The target is the phage gp6-like head-tail connector protein from Lacticaseibacillus saniviri.

Target: MHITHSGEDEYLQDLLDQAQKAVGEITGDTVEGETLPPEFQELIFERARYAYNDQLEFFNENFRDALLSRALQNYKPGGDTDE
Starting design (binder): MARRRLLRRSLREFRRIRGRRPPQVRPDPELDREEARVLRRIRRIFARIRRRGLLPEFRRRVREIREESGGSSRAFIEALTALVSVLERFLGVN

The two are predicted to dock like this:
């Protein structure tokens, strides 16, 4: 069995995909069209970097302000009745 | 199901940075609680903020507060809490 660049690329892409999902769940960012908001992309990269270095438990605290700021920019409770 | 794909140049860029060890900031459970409290207060006044046409101002102030906080989440949460208190008084909800 060979370990190749495509194998690492798949691993890195999985980290990025997981980061996009996890960050998006926190911030409410979505992909609209062909580009990501730069702040969303930065958070995706940082979460993936923390995961790659086995330090994911430190990500949310270090980026609390950025995550919360994005969440407040995207907050749309008009469809939710309460509260 | 269908995932949103990052550009392939983005993967190449990530490969260059992935091994740089990130700074460690320990979880702060008290700050978690403070954040939850201020978010509950925001949820309770948000419809009023929108109805008064204050939403663009609120969002601008949140961005300014983040910039002024210089990367300190505690400073950010404290300033956000102060902003919410001002809005509650202005909106007559305290």
């Amino acid at each position: 069995m060979h370990i190749t660049h495509s194998g690492e690329d798949e691993y890195l892409q999985d980290l990025l995909d997981q980061a996009q999902k996890a960050v998006g769940e926190i911030t409410g960012d979505t992909v609209e069209g062909e580009t990501l908001p730069p702040e969303f992309q930065e958070l995706i990269f940082e979460r993936a970097r923390y995961a790659y270095n086995d330090q994911l438990e430190f990500f949310n605290e270090n980026f609390r302000d950025a995550l919360l700021s994005r969440a407040l920019q995207n907050y749309k409770p008009g469809g939710d009745t309460d509260e | 199901m269908a995932r949103r794909r990052l550009l392939r140049r983005s993967l190449r860029e990530f490969r260059r940075i992935r091994g740089r060890r990130p700074p460690q900031v320990r979880p702060d459970p008290e700050l978690d609680r403070e954040e939850a409290r201020v978010l509950r207060r925001i949820r309770r006044i948000f419809a009023r903020i929108r109805r008064r046409g204050l939403l663009p101002e609120f969002r601008r102030r949140v961005r300014e507060i983040r910039e002024e906080s210089g990367g300190s989440s505690r400073a950010f949460i404290e300033a956000l809490t102060a902003l919410v208190s001002v809005l509650e008084r202005f909106l007559g909800v305290n």

Every structure and every verdict on binding below is computed; nothing has been measured in a laboratory.

### Mutant 1: Arg15Asn, Ser73Arg

Q: The parent sequence is the starting design. On the binder's first helix, Arg15 forms a salt bridge with target Glu8 and packs against target Leu12. On its fourth helix, Ser73 packs against target Arg64 and hydrogen-bonds to the backbone of target Asp65. Do Arg15Asn and Ser73Arg together render the binder less effective at binding the target?

A: Yes, far less effective, by prediction. The model finds no reliable placement for this mutant, so no new contacts can be read. One plausible factor is charge: Arg73 would bring a second positive group close to target Arg64. The parent sequence stays as it is.

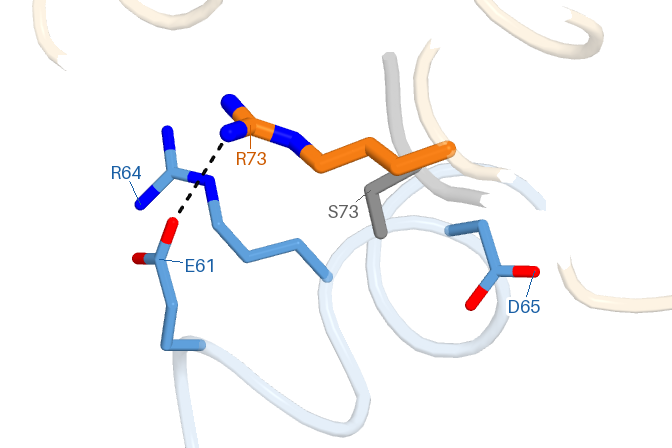
Ser73Arg, with the old side chain in gray, the new one in orange and target Glu61, Arg64 and Asp65 in blue. Only one of the repeated predictions is pictured each time, with dashes for its possible hydrogen bonds; a bond that most other predictions lack is treated as absent in the text.

### Mutant 2: Arg18Ala, Val25Ile

Q: Arg18, on the first helix, makes a salt bridge with target Glu8, packs on Leu12 and Tyr52, and hydrogen-bonds through its backbone to Asn53. Val25, in the loop that follows, packs on target Glu61 and Asn62. What's the verdict on Arg18Ala with Val25Ile?

A: Neutral. Predicted binding is about unchanged, and neither mutation is kept. Ala18 loses the salt bridge and Leu12 but keeps Tyr52 and the backbone hydrogen bond, while Ile25 touches the same residues as Val25. Binder Arg3 also loses its salt bridge with target Asp17. The contacts that remain are apparently enough.

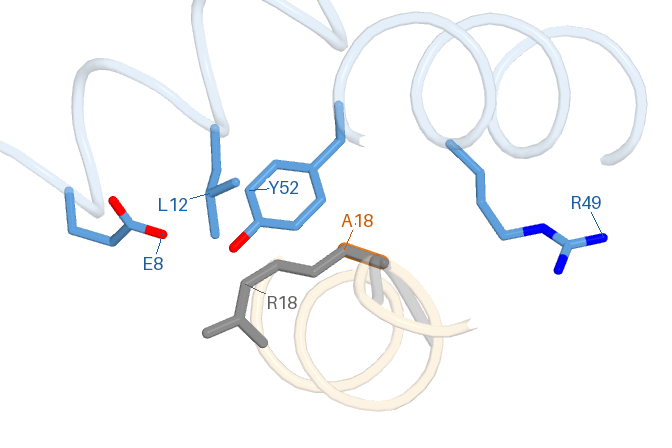
Arg18Ala beside target Glu8, Leu12, Arg49 and Tyr52.

### Mutant 3: Glu35Asp, Arg43Met

Q: Both residues sit on the binder's second helix. Glu35 forms a salt bridge with target Arg64 and packs on Leu68; Arg43 packs on target Tyr75. Does the Glu35Asp, Arg43Met variant bind the target less well than the parent sequence?

A: Yes, much less well, according to the model, which cannot place it dependably. Asp35 keeps the negative charge, but its shorter side chain may not reach Arg64 as well. Arg43Met could share the blame. The parent sequence is unchanged.

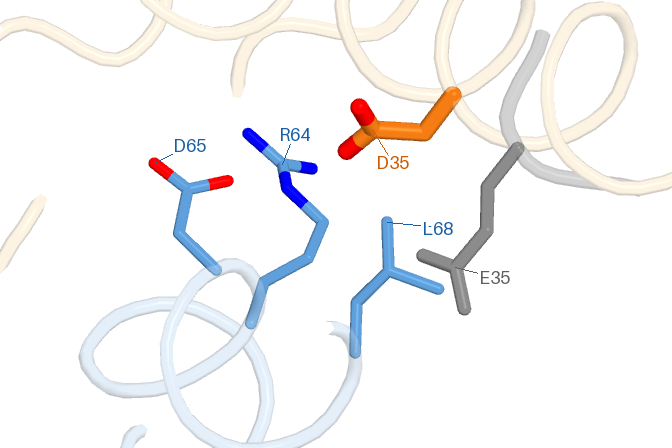
Glu35Asp near target Arg64, Asp65 and Leu68.

### Mutant 4: Pro27Ser, Leu31Val, Arg59Gln, Arg63Phe

Q: Pro27, in the loop, only grazes target Glu57 and Glu61. Leu31, on the second helix, packs on target Arg64. On the third helix, Arg59 hydrogen-bonds to the backbone of target Gln73 and Tyr75, and its own backbone also bonds to Gln73; Arg63 hydrogen-bonds to Gln73 too. Do these four mutations favour binding or disfavour it?

A: They strongly disfavour it, in the prediction. No trustworthy pose emerges, and four simultaneous changes hide the cause. One likely contributor is Phe63, whose side chain cannot hydrogen-bond to Gln73. None of the four is carried forward.

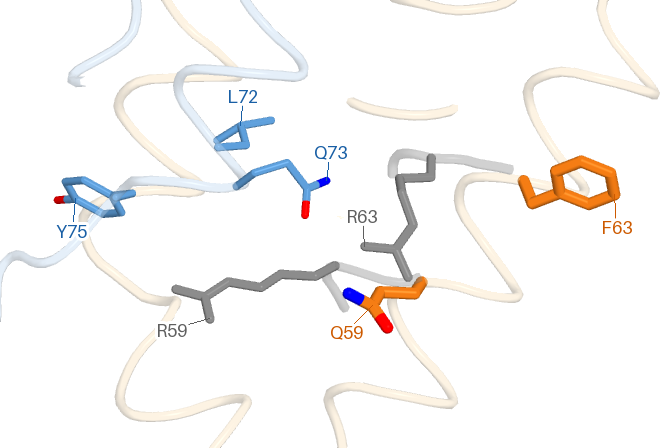
Arg59Gln and Arg63Phe, laid onto the earlier design's pose, with target Leu72, Gln73 and Tyr75.

### Mutant 5: Arg4Asn, Arg26Pro, Asp28Ser, Glu35Gln

Q: Arg4, on the first helix, has no steady contact with the target, and loop residue Arg26 only skims Phe58 and Glu61. Asp28, also in the loop, hydrogen-bonds to target Glu61 through its backbone, yet its negative side chain lies near Glu61's own. Glu35 holds target Arg64 in a salt bridge and packs on Leu68. Does this combination render the binder less effective at binding the target?

A: No, more effective, the model predicts. Ser28 keeps the backbone hydrogen bond, and Gln35 hydrogen-bonds to Arg64 while still packing on Leu68. Removing the like charge beside Glu61 probably helps, though the four mutations were not separated. All four enter the new parent sequence.

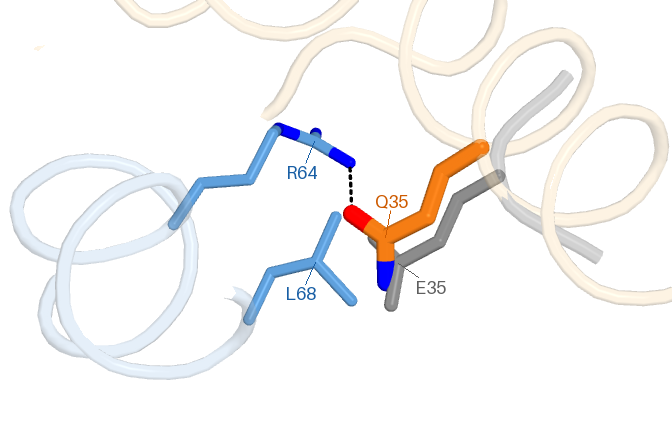
Glu35Gln facing target Arg64 and Leu68.

### Mutant 6: Ile17Tyr, Arg18Gln, Leu31His, Phe76Leu

Q: On the first helix, Ile17 packs on target Phe45 and Arg49, next to Arg18 with its salt bridge to Glu8. Leu31 packs on target Arg64, and Phe76, on the fourth helix, packs on target Asp65 and Leu68. What's the verdict on changing all four?

A: Unfavourable, with much weaker predicted binding and no dependable pose. Losing Arg18's charge is an unlikely culprit on its own, since Arg18Ala appeared in a neutral mutant. Beyond that, the contacts cannot say which mutation matters. The parent sequence stands.

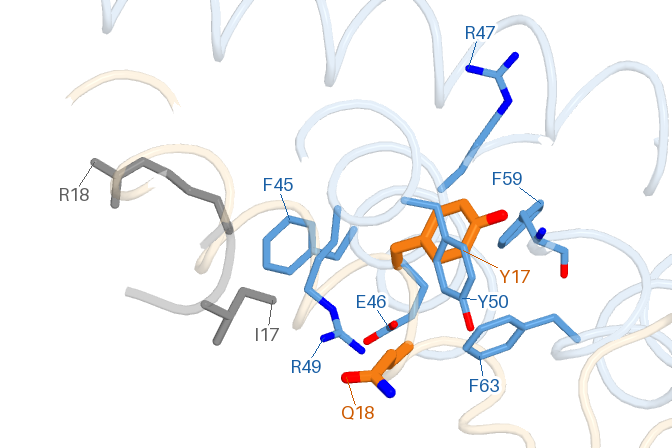
Ile17Tyr and Arg18Gln, laid onto the earlier design's pose, with target residues including Phe45, Arg49 and Tyr50.

### Mutant 7: Leu11Met, Phe14Lys

Q: Two first-helix residues change. Leu11 packs on target Asp9 and Leu12. Phe14 reaches further, packing on target Leu12, Leu16, Phe45, Ala48 and Arg49. Does the Leu11Met, Phe14Lys variant bind the target less well than the parent sequence?

A: Yes, less well, by prediction. Lys14 gains a salt bridge with target Asp9 but keeps only Leu12 from the old set, while Met11 touches Asp9 and Gln13. A charged side chain is probably a poor substitute for an aromatic one in this largely greasy pocket. Neither mutation is kept.

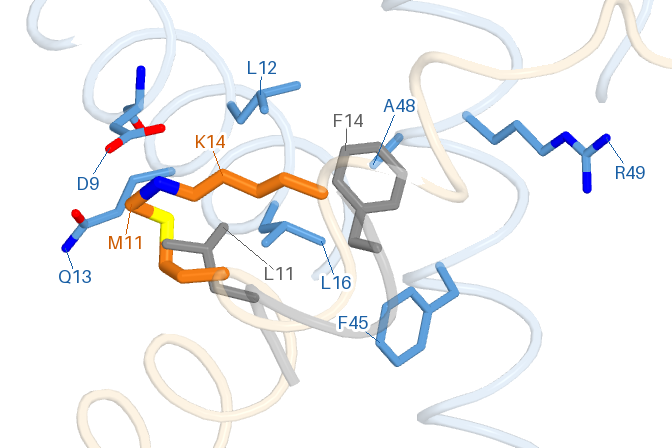
Leu11Met and Phe14Lys among target residues including Asp9, Leu12, Leu16 and Phe45.

### Mutant 8: Arg20Ser, Arg59Ile

Q: Arg20, in the loop after the first helix, hydrogen-bonds through its backbone to target Arg49 and Asn53. Arg59 bonds to target Gln73 and Tyr75 as before. Do Arg20Ser and Arg59Ile favour binding or disfavour it?

A: They disfavour it, the model suggests. Ser20 keeps both backbone hydrogen bonds. Ile59 still packs on Gln73 but loses every hydrogen bond there, its backbone one included, which may explain the drop. The parent sequence remains.

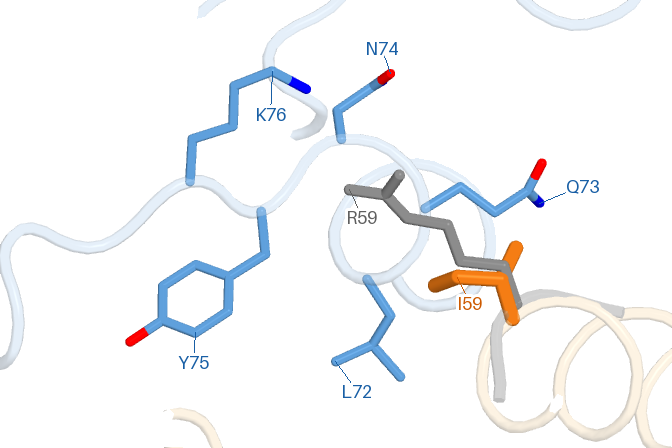
Arg59Ile near target Leu72, Gln73, Asn74, Tyr75 and Lys76.

### Mutant 9: Pro23Lys, Arg59Leu

Q: Pro23, in the loop, hydrogen-bonds through its backbone to target Tyr50 and Asn62. Arg59 is again the third-helix partner of Gln73 and Tyr75. Does Pro23Lys with Arg59Leu render the binder less effective at binding the target?

A: No; about equally effective, as computed. Lys23 keeps the backbone bond to Tyr50 and packs on Asn62. Leu59 loses its side-chain hydrogen bonds but retains the backbone one to Gln73, which may be why little changes. The mutations are not adopted.

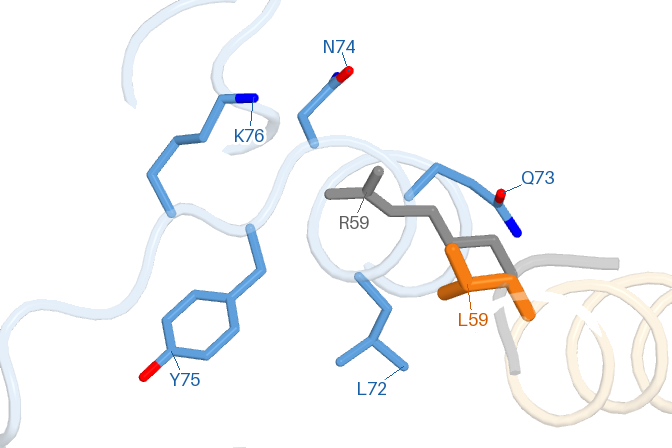
Arg59Leu near target Leu72, Gln73, Asn74, Tyr75 and Lys76.

### Mutant 10: Arg20Gln, Phe46Leu

Q: Arg20's backbone bonds to target Arg49 and Asn53. Phe46, toward the end of the second helix, packs on target Tyr75 and Pro77. What's the verdict on Arg20Gln with Phe46Leu?

A: Unfavourable, with weaker predicted binding. Gln20 loses the bond to Asn53. Leu46 still meets Tyr75 and Pro77, but without an aromatic ring it probably covers them less fully. Neither mutation is retained.

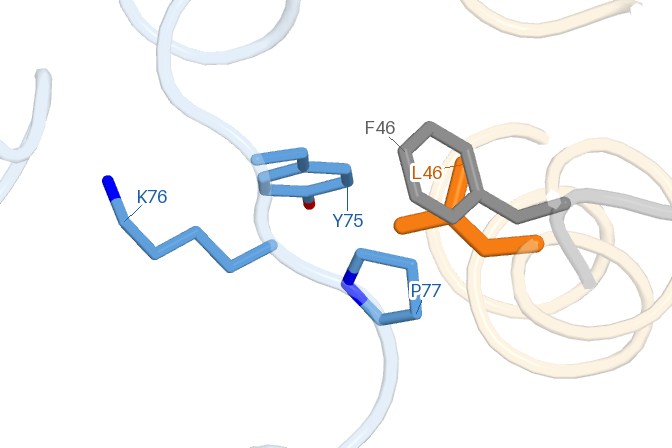
Phe46Leu against target Tyr75, Lys76 and Pro77.

### Mutant 11: Arg50Leu, Phe76Leu

Q: Arg50, on the second helix, merely brushes target Pro77, whereas Phe76 packs on target Asp65 and Leu68. Does the Arg50Leu, Phe76Leu variant bind the target less well than the parent sequence?

A: Yes, less well, in the model's estimate. Leu50 now packs on Pro77, and Leu76 meets the same residues as Phe76. The losses appear in the loop, where Pro23, Gln24 and Ser28 give up hydrogen bonds to target Tyr50, Gln55 and Glu61. Those may account for the result, though why they break is unclear. The parent sequence holds.

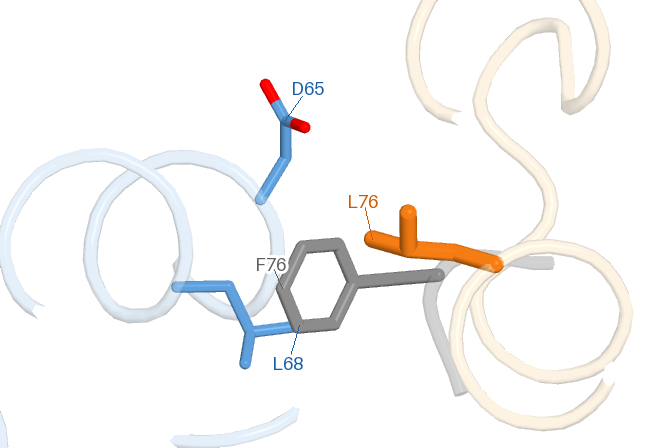
Phe76Leu with target Asp65 and Leu68, the old binder laid onto the new pose.

### Mutant 12: Glu13Arg, Pro23His, Val25Ala, Leu39Phe

Q: Glu13 packs on target Phe45, and Leu39, on the second helix, on target Leu68. In the loop, Pro23 bonds through its backbone to Tyr50 and Asn62, and Val25 packs on Glu61 and Asn62. Do these four mutations favour binding or disfavour it?

A: They disfavour it, by prediction, despite some gains: Arg13 forms a salt bridge with target Glu42, and Phe39 spreads over Leu68, Ala71, Leu72 and Tyr75. His23 keeps its bonds, but the smaller Ala25 no longer packs on Asn62, and Ser28 loses its backbone bond to Glu61. A weakened loop may outweigh the gains. All four are dropped.

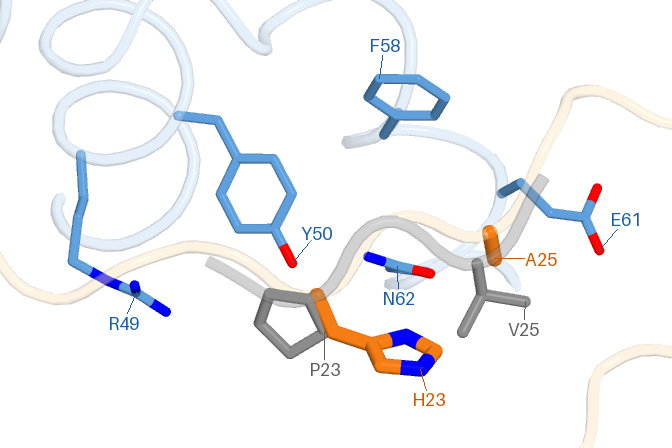
Pro23His and Val25Ala beside target Arg49, Tyr50, Phe58, Glu61 and Asn62.

### Mutant 13: Asn4His, Arg18Lys

Q: Asn4 has no steady contact with the target. Arg18 has its salt bridge to target Glu8 and its packing on Leu12 and Tyr52. Does Asn4His with Arg18Lys render the binder less effective at binding the target?

A: No; about equally effective, the model predicts. Lys18 keeps all of Arg18's contacts and adds a hydrogen bond to Tyr52, and His4 still touches nothing steadily. Keeping the positive charge probably preserves the site. The parent sequence is not replaced.

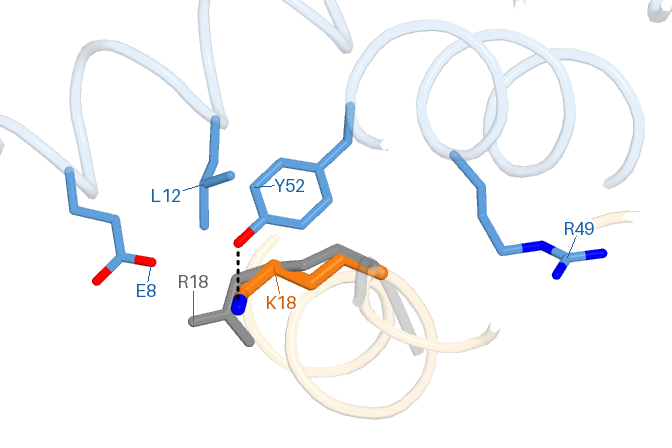
Arg18Lys beside target Glu8, Leu12, Arg49 and Tyr52.

### Mutant 14: Gln24Leu, Val25Ile

Q: These neighbours sit in the loop. Gln24 hydrogen-bonds to target Gln55 and packs on Gln55 and Phe58; Val25 packs on target Glu61 and Asn62 and bonds to Asn62 through its backbone. What's the verdict on Gln24Leu with Val25Ile?

A: Favourable: predicted binding improves. Leu24 gives up the hydrogen bond but still packs on Gln55 and Phe58, and Ile25 keeps all of Val25's contacts. A greasy side chain probably suits Phe58 better, though the pair was not split. Both mutations join the parent sequence.

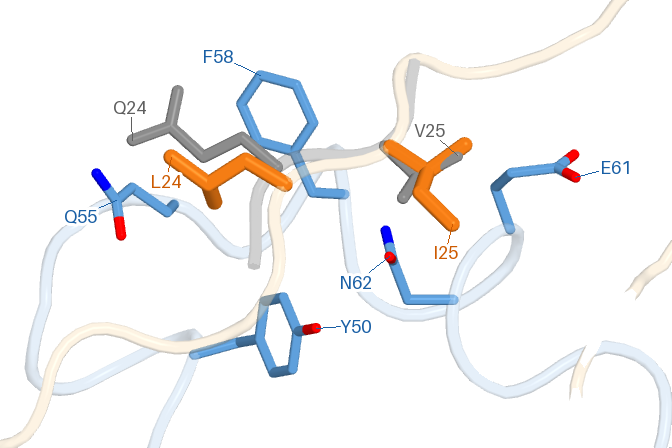
Gln24Leu and Val25Ile with target Tyr50, Gln55, Phe58, Glu61 and Asn62.

### Mutant 15: Arg18Trp, Pro22Leu, Ile42Val, Ile77Trp

Q: Arg18 contacts target Glu8, Leu12 and Tyr52. Pro22, in the loop, packs on target Tyr50 and Asn53; Ile42, on the second helix, on Leu72; and Ile77, on the fourth, on Arg64. Does this variant bind the target less well than the parent sequence?

A: Yes, far less well, by prediction, and again no pose can be trusted. The two bulky Trp side chains may simply fit badly, but nothing isolates them. The parent sequence is kept.

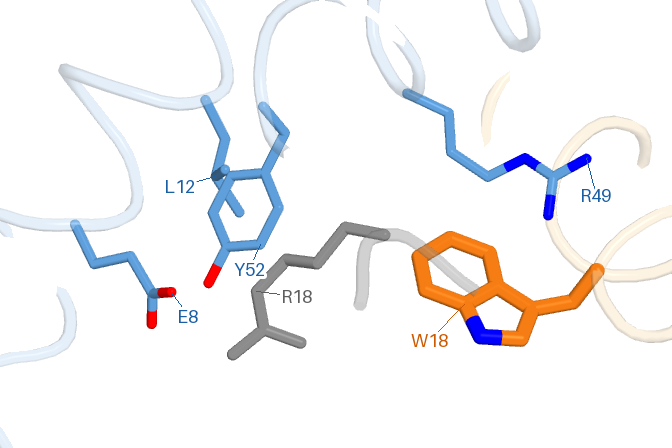
Arg18Trp, laid onto the earlier design's pose, with target Glu8, Leu12, Arg49 and Tyr52.

### Mutant 16: Arg50Phe, Arg59Met

Q: Arg50 scarcely meets target Pro77, while Arg59 bonds to target Gln73 and Tyr75. Do Arg50Phe and Arg59Met favour binding or disfavour it?

A: They disfavour it, in the model's view. Phe50 packs on Pro77 and Met59 on Leu72 and Gln73, but all of Arg59's hydrogen bonds go, and Arg63 loses its own to Gln73. Those losses probably cost more than the added packing returns. The parent sequence is unchanged.

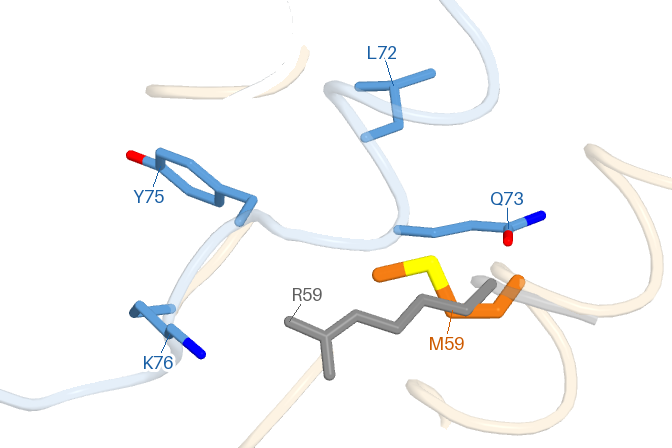
Arg59Met near target Leu72, Gln73, Tyr75 and Lys76.

### The final design

The best design is therefore Mutant 14, which carries Arg4Asn, Arg26Pro, Asp28Ser, Glu35Gln, Gln24Leu and Val25Ile. It is predicted to bind far better than the starting design.

Final design: MARNRLLRRSLREFRRIRGRRPPLIPPSPELDREQARVLRRIRRIFARIRRRGLLPEFRRRVREIREESGGSSRAFIEALTALVSVLERFLGVN

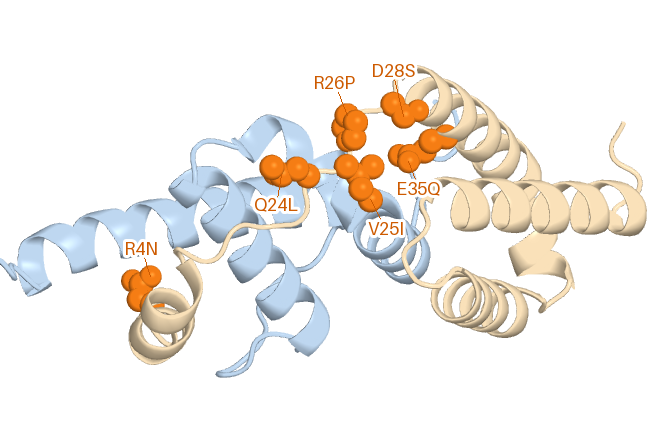
The whole final complex, target in pale blue and binder in pale orange, with the side chains that differ from the start as orange spheres.

### What this target wants from a binder

The predictions favor a greasy first-helix face, with Phe14 at its centre, against target Leu12, Leu16 and Phe45; the mutant with Lys there fares worse. Beside it, position 18 tolerates Lys or even Ala, but the mutants with Gln or Trp fail alongside other changes.

In the loop, they favor Leu24 and Ile25 against Phe58, Glu61 and Asn62, with backbone hydrogen bonds kept intact. Negative charge near Glu61 is best avoided, as Asp28Ser hints.

On the second helix, position 35 seems to want a side chain long enough to hold Arg64: Gln does well, Asp poorly, each in company. Phe46 looks worth keeping against Tyr75 and Pro77.

On the third helix, Arg59 and Arg63 serve Gln73. Leu59 is tolerated where its backbone bond survives; the mutants with Ile or Met, where it is lost, do worse. On the fourth, small Ser73 and aromatic Phe76 appear the safer choices around Arg64, Asp65 and Leu68. Because most mutations were tried together, these remain leanings, not rules.